# Designing a minibinder for ribosomal protein uL18

Our target was the large ribosomal subunit protein uL18 from Blochmanniella floridana.

Target sequence: MNKKLLRARRALKLRKKLYLLGSVRLVVYRSLRHMYAQIVSEDNCNVLVAASTTEKLIASKLRVTGNKEAAAVVGQVIAERAFKKGIVHVSFDRSGFKYHGRVQILAEYARQFGLKF

Starting binder: QELPGDVSAIKSPRLRRRAYLIQNVFNEAIEYLEEIDDDDDEEDIEIGREARRVARRKFNRLMKRVDRLENQ

Co-folded model of the target and the binder:
Amino acid sequence: MNKKLLRARRALKLRKKLYLLGSVRLVVYRSLRHMYAQIVSEDNCNVLVAASTTEKLIASKLRVTGNKEAAAVVGQVIAERAFKKGIVHVSFDRSGFKYHGRVQILAEYARQFGLKF
Amino acid sequence: QELPGDVSAIKSPRLRRRAYLIQNVFNEAIEYLEEIDDDDDEEDIEIGREARRVARRKFNRLMKRVDRLENQ
């Protein structure tokens, strides 16, 4: 048996156990026009913090709501709002998107402004 | 390298079960991290680090709640 394959399967099992343990999650979603971030409770029943380019306060700071600059602003805002609520440690949920481009930029700015993941 | 506190001393069965679950995740994360190799995927290694970090934090929070509810 390939030892690397076995370790990768253990990492997947651990990820499942971590999910079942429950965590406060930073959930991101992107569309053609907008960028969204939410921090949700462990049971997925409550949105604790949210930020998106559909908000006037955020949209007014941007020329375009669907680019990397917009993702950076959303990342900064979600982290700042999380800090005000005492939320520092989250799990990152990229909602099936690849970790690159706008998704990556949002995550990097969220980390820069205080979120740990 | 280990979580502080005595899980077996927790009086509430619900909280005790939760504490053992968290401890299991922590121990599995530690065992995984001890077995990783230089050619392992960094994303997988980060899963182990996240599991360790999250489990420790949840355990500490839970034990503070246990202390508040059962001892003072």

None of these binders was made or tested, so every structure and binding effect here is a computed prediction.

## 1. Both helices and the loop

After R17->H, L21->F, I36->V and R65->H, the binder was predicted to bind tighter than the starting design, which had no reliable pose. Its new F21, on helix 1, lay against target L20 and L21. Loop residue V36 grazed target R7, and neither histidine held a lasting contact. An aromatic ring suits a leucine patch, so F21 plausibly helped, but we cannot separate the swaps. This design became the incumbent, our best so far.

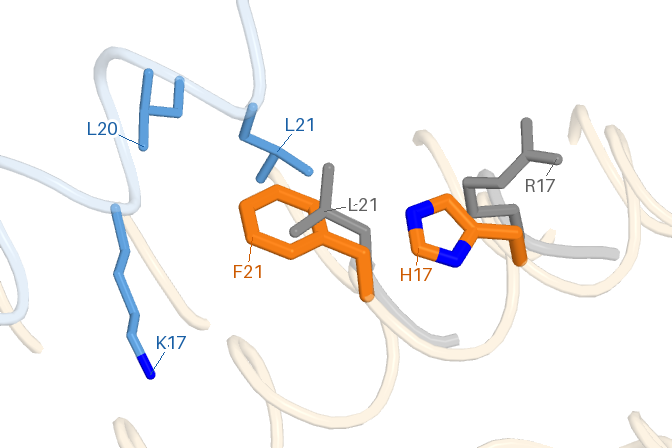
Binder swaps L21->F and R17->H near target K17, L20 and L21, with old side chains gray, new ones orange and target residues blue. Dashes in these pictures mark polar contacts in a single prediction; only those that persist from model to model count as bonds in the text.

## 2. Positions 35, 44, 54 and 58

E35->Y, D44->I, V54->Y and K58->H versus the incumbent: weaker predicted binding. Binder E35 and K58 had formed salt bridges with target R10 and E42, respectively, while binder D44 had met target A11 and binder V54 had met target L18 and L21. The variant could not be placed reliably, perhaps because it lost charge pairing and crowded the leucines.

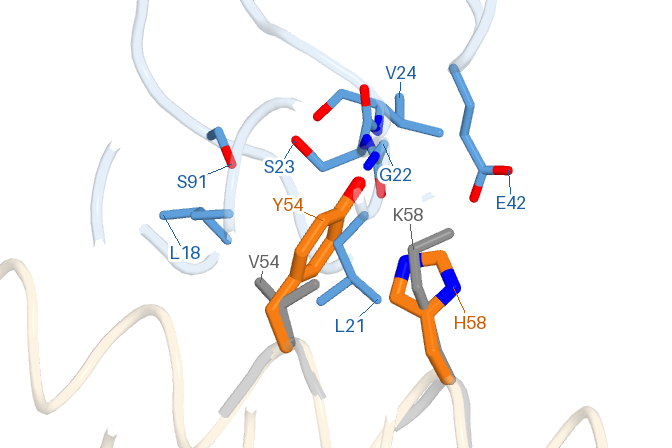
K58->H and V54->Y, overlaid on the earlier pose, near target L18, L21, G22 and E42.

## 3. Arginine at 21

The verdict on F21->R was a predicted setback. The ring had covered target L20 and L21, and with arginine no dependable pose emerged. This swap came alone, so we can reasonably infer that a charged side chain suited that greasy patch poorly.

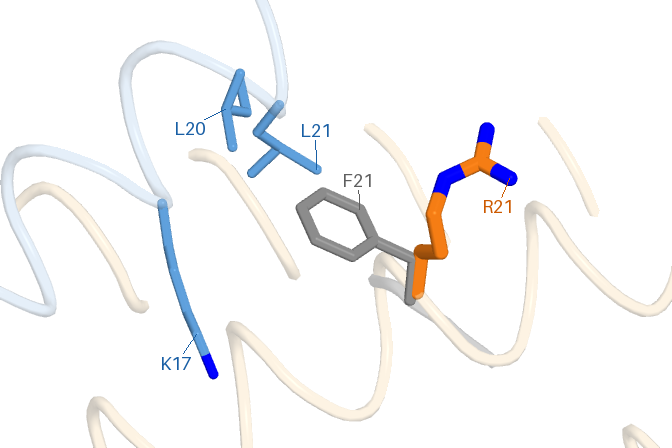
F21->R, overlaid on the earlier pose, near target K17, L20 and L21.

## 4. Positions 14, 18, 30 and 48

The binder was altered by R14->A, R18->N, I30->V and G48->A, and its modelled grip tightened greatly. Binder R18 had hydrogen-bonded to the backbone of target L21. N18 instead bonded to target Q38 and the backbone of target N44, and rested on target V40. Binder A14 and A48 only brushed the target, and V30 made no lasting contact.

The pose also shifted. Binder Y32 gained a backbone hydrogen bond with target R7 and packing against target R10, and binder E35 paired with target R7, while binder E28, D37 and D39 lost contacts. Shedding arginines may have eased the approach to this positively charged target, though no swap was isolated. This became the incumbent.

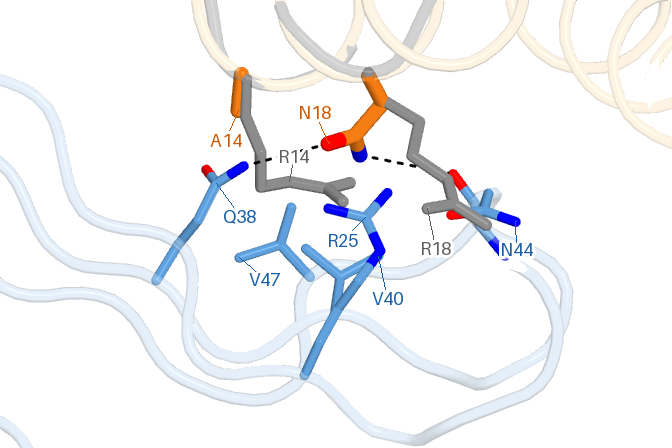
R18->N and R14->A, with the old binder overlaid on the new pose, near target Q38, V40, N44 and V47.

## 5. Positions 18, 29, 62 and 65

Compared with the incumbent, N18->S, A29->F, L62->Y and H65->I were predicted to reduce affinity sharply. Binder A29 had sat against target L14, and binder L62 and H65 against target C45. No credible pose remained. Larger rings may not have fitted, and the hydrogen bonds of binder N18 and H65 may have been missed.

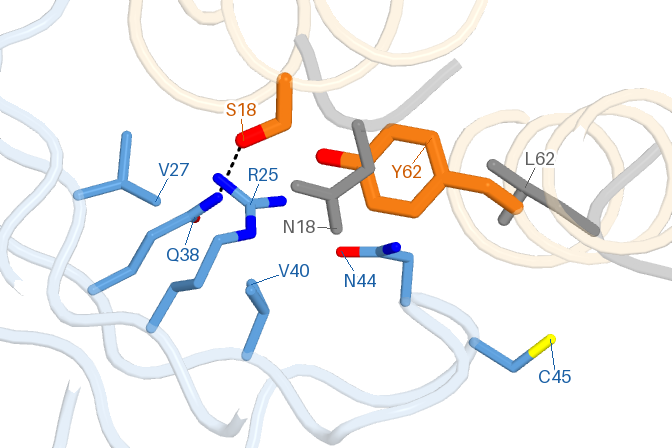
N18->S and L62->Y near target Q38, V40, N44 and C45.

## 6. Positions 18, 32, 36 and 44

After N18->S, Y32->F, V36->R and D44->Y, the binder was predicted to bind more loosely. Its S18 bonded to target R25 but gave up asparagine's contacts, and its F32 no longer reached target L14. Binder R36 still only skimmed target R7, while binder Y44 added contact with target A8. Serine may have been too short to span asparagine's partners.

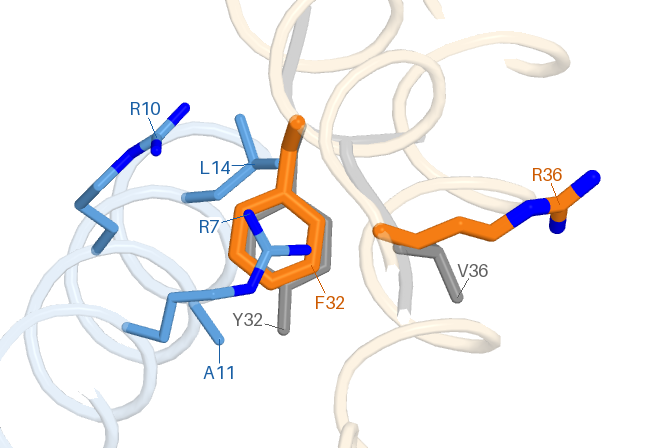
Y32->F and V36->R near target R7, R10, A11 and L14.

## 7. Positions 17, 21, 32 and 62

H17->V, F21->W, Y32->Q and L62->S versus the incumbent: much weaker in the prediction. Binder H17 had leaned on target Y29, and binder Y32 had stretched across target R7, R10, A11 and L14. The variant had no trustworthy pose. Removing those rings, enlarging the ring at 21 or trimming the leucine beside target C45 could each have contributed.

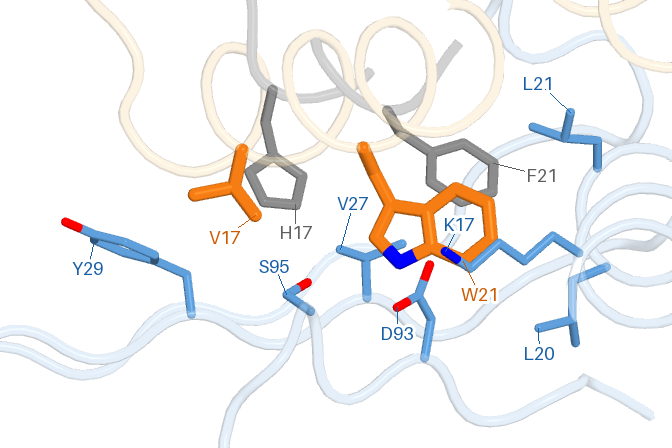
F21->W and H17->V near target L20, L21 and Y29.

## 8. Alanine at 36

For V36->A, the summary was a predicted improvement. Both side chains merely brushed target R7, so the contacts do not explain the gain. We carried this design forward as the incumbent.

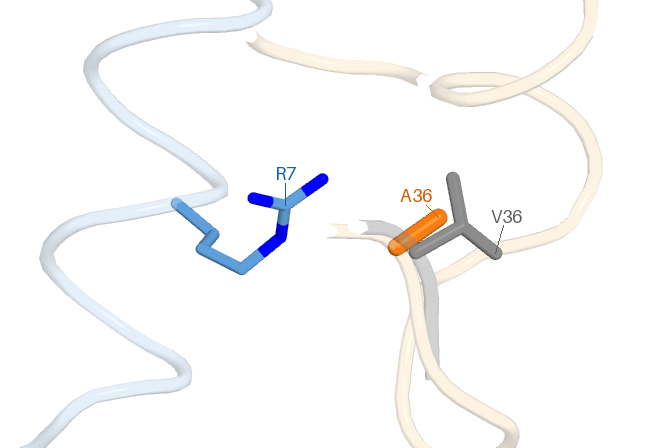
V36->A beside target R7.

## 9. Position 21 and acidic residues

We altered the binder by F21->L, E35->N, D39->H and D40->K, and its computed grip loosened greatly. Leucine kept contact with target L21 but lost target L20 and R25. Binder N35 gave up salt bridges to target R7 and R10, binder K40 lost the pairing with target R7, and position 39 stayed peripheral. Less hydrophobic coverage and less negative charge probably both mattered.

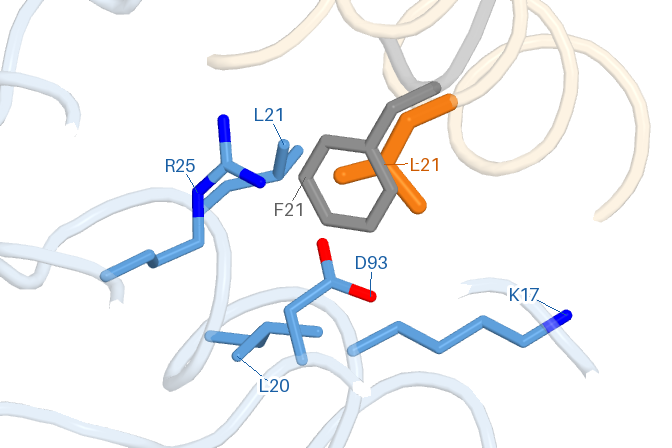
F21->L near target L20, L21 and R25.

## 10. Alanine at 47

Relative to the incumbent, I47->A was predicted to reduce affinity severely. On helix 2, isoleucine had nestled against target L14 and R15, whereas alanine held neither. Binder Y32 and E35 also lost the contacts they had gained in step 4, and new contacts elsewhere apparently did not compensate. The side chain at 47 may therefore have helped seat both helices.

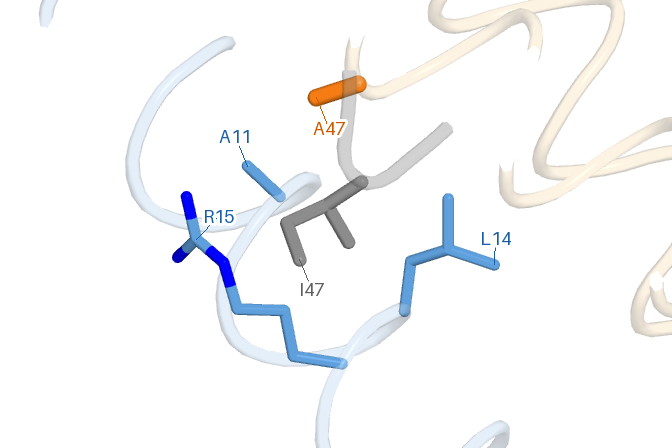
I47->A near target A11, L14 and R15.

## 11. Positions 21, 37, 44 and 47

After F21->Y, D37->T, D44->E and I47->N, the binder was predicted to bind far more loosely. Its Y21 bonded to the backbone of target K17 and touched target L21 and D93, but left target L20 and R25. Binder T37 lost the salt bridge to target K3. Binder E44 gained one to target R15, which binder N47 scarcely reached. The same binder Y32 and E35 contacts vanished again, suggesting that new polar bonds could not offset poorer seating.

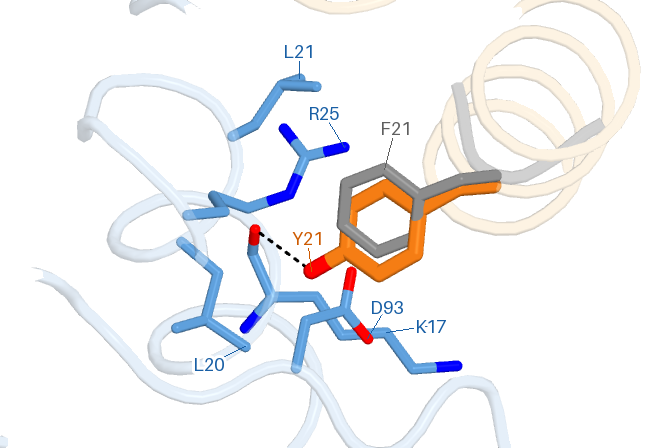
F21->Y near target K17, L20, L21, R25 and D93.

## 12. Along helix 1

L15->F, N24->P, A29->T and Y32->E versus the incumbent: far weaker expected binding. Binder L15 had touched target C45, and binder N24 had hydrogen-bonded to target K17. Without a reliable new pose, we can only suspect that proline disrupted the helix or that glutamate could not replace tyrosine's broad packing.

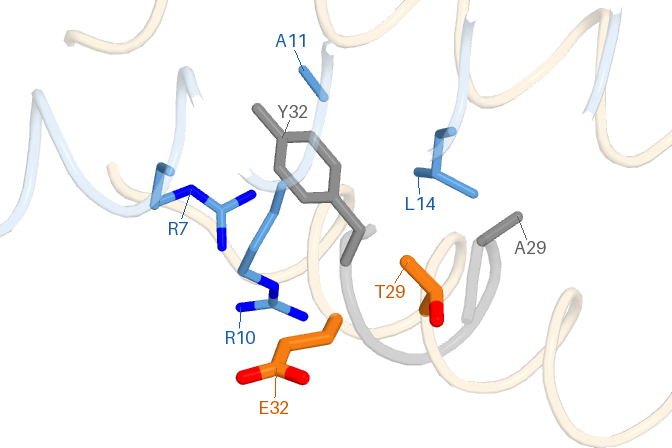
Y32->E and A29->T, overlaid on the earlier pose, near target R7, R10, A11 and L14.

## 13. Positions 18, 37, 39 and 50

Taken together, N18->G, D37->L, D39->K and E50->Y were a large predicted setback. Glycine removed the amide that had bonded to target Q38 and N44, leucine removed the charge paired with target K3, and tyrosine added bulk beside target L18. No convincing pose emerged, possibly also because a more positive loop repelled the target.

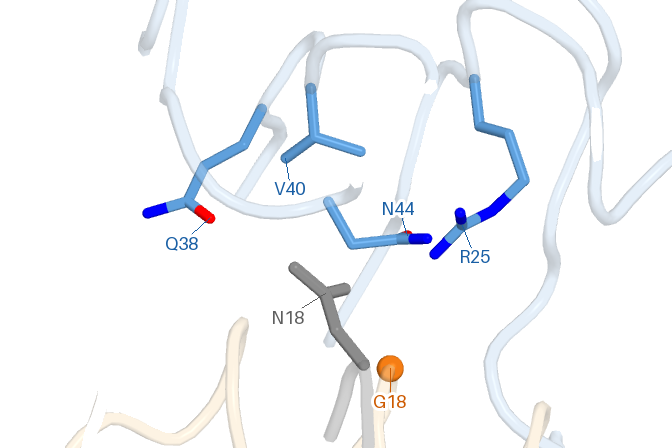
N18->G near target R25, Q38, V40 and N44.

## 14. Positions 17, 39, 47 and 64

The binder received H17->S, D39->G, I47->N and K64->R, and its modelled grip stayed about the same. Serine lost histidine's contacts with target Y29 and S95, while binder G39 and R64 held none. Binder N47 lost target L14 but still lay against target R15, and binder A29 and A51 now pressed on target L14. That compensation may explain why asparagine was tolerated here when alanine was not in step 10. We kept the incumbent.

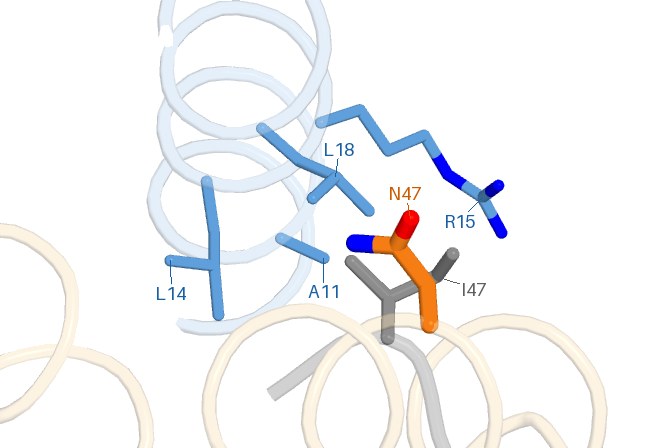
I47->N near target A11, L14, R15 and L18.

## 15. Positions 17, 32, 35 and 53

Against the incumbent, H17->R, Y32->F, E35->D and R53->S were predicted to lower affinity greatly. Binder R17 lost the hydrogen bond to target S95, and binder F32 kept its packing but lost the backbone bond with target R7. Binder D35 retained its salt bridges, and position 53 stayed out of contact. In the loop, binder D37 and D40 lost salt bridges as D39 gained one. These modest shifts only partly explain so large a drop.

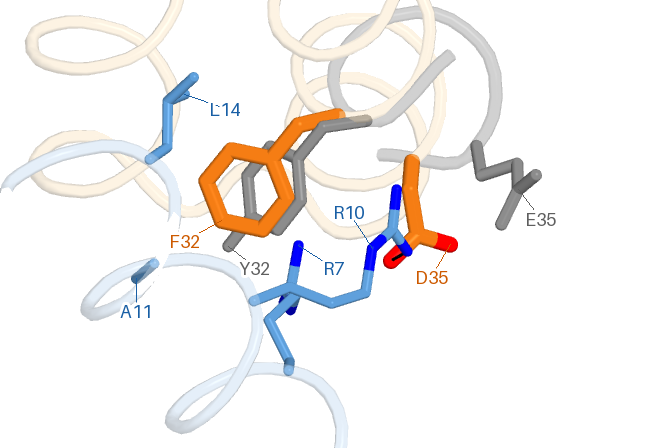
Y32->F and E35->D near target R7, R10, A11 and L14.

## 16. Positions 29, 47, 48 and 51

After A29->R, I47->L, A48->L and A51->E, the binder was predicted to hold on much more loosely. Those three binder alanines had all skimmed target L14, which binder I47 also contacted. The variant had no dependable pose, perhaps because bulk and charge fitted badly around that leucine.

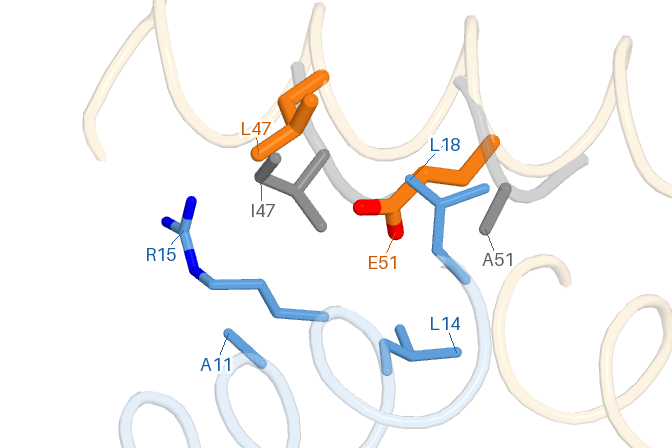
I47->L and A51->E, overlaid on the earlier pose, near target A11, L14, R15 and L18.

## What this target wants

The best design came from step 8 and carried the swaps of steps 1, 4 and 8. It was predicted to bind far better than the start, with a confidently modelled interface.

Final binder: QELPGDVSAIKSPALRHNAYFIQNVFNEAVEYLEEADDDDDEEDIEIAREARRVARRKFNRLMKHVDRLENQ

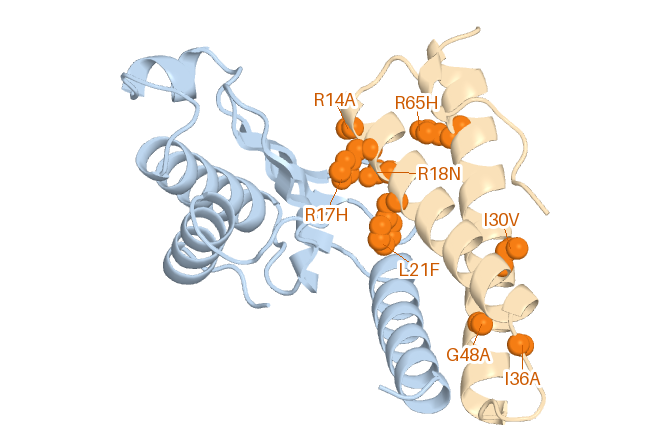
The whole final complex, with the target pale blue, the binder pale orange and side chains that differ from the start as orange spheres.

On binder helix 1, the predictions favored phenylalanine at 21 against target L20 and L21, asparagine at 18 bonding to target Q38 and N44, and tyrosine at 32 along the target helix from R7 to L14. They also favored acids at binder 35, 37 and 40, facing target K3, R7 and R10, and alanine over valine at binder 36.

On helix 2, they favored a side chain at 47 long enough to lie against target R15. Binder V54 covered target L18 and L21, binder R61 paired with target D43, and binder L62 and H65 met target C45, though none of these was varied alone.

The clearest things to avoid were arginine at binder 21 and alanine at 47. Grouped swaps also argued, less directly, against shortening binder N18, replacing binder Y32, making the loop more positive, putting proline in helix 1, or crowding target L14 with bulky or charged residues.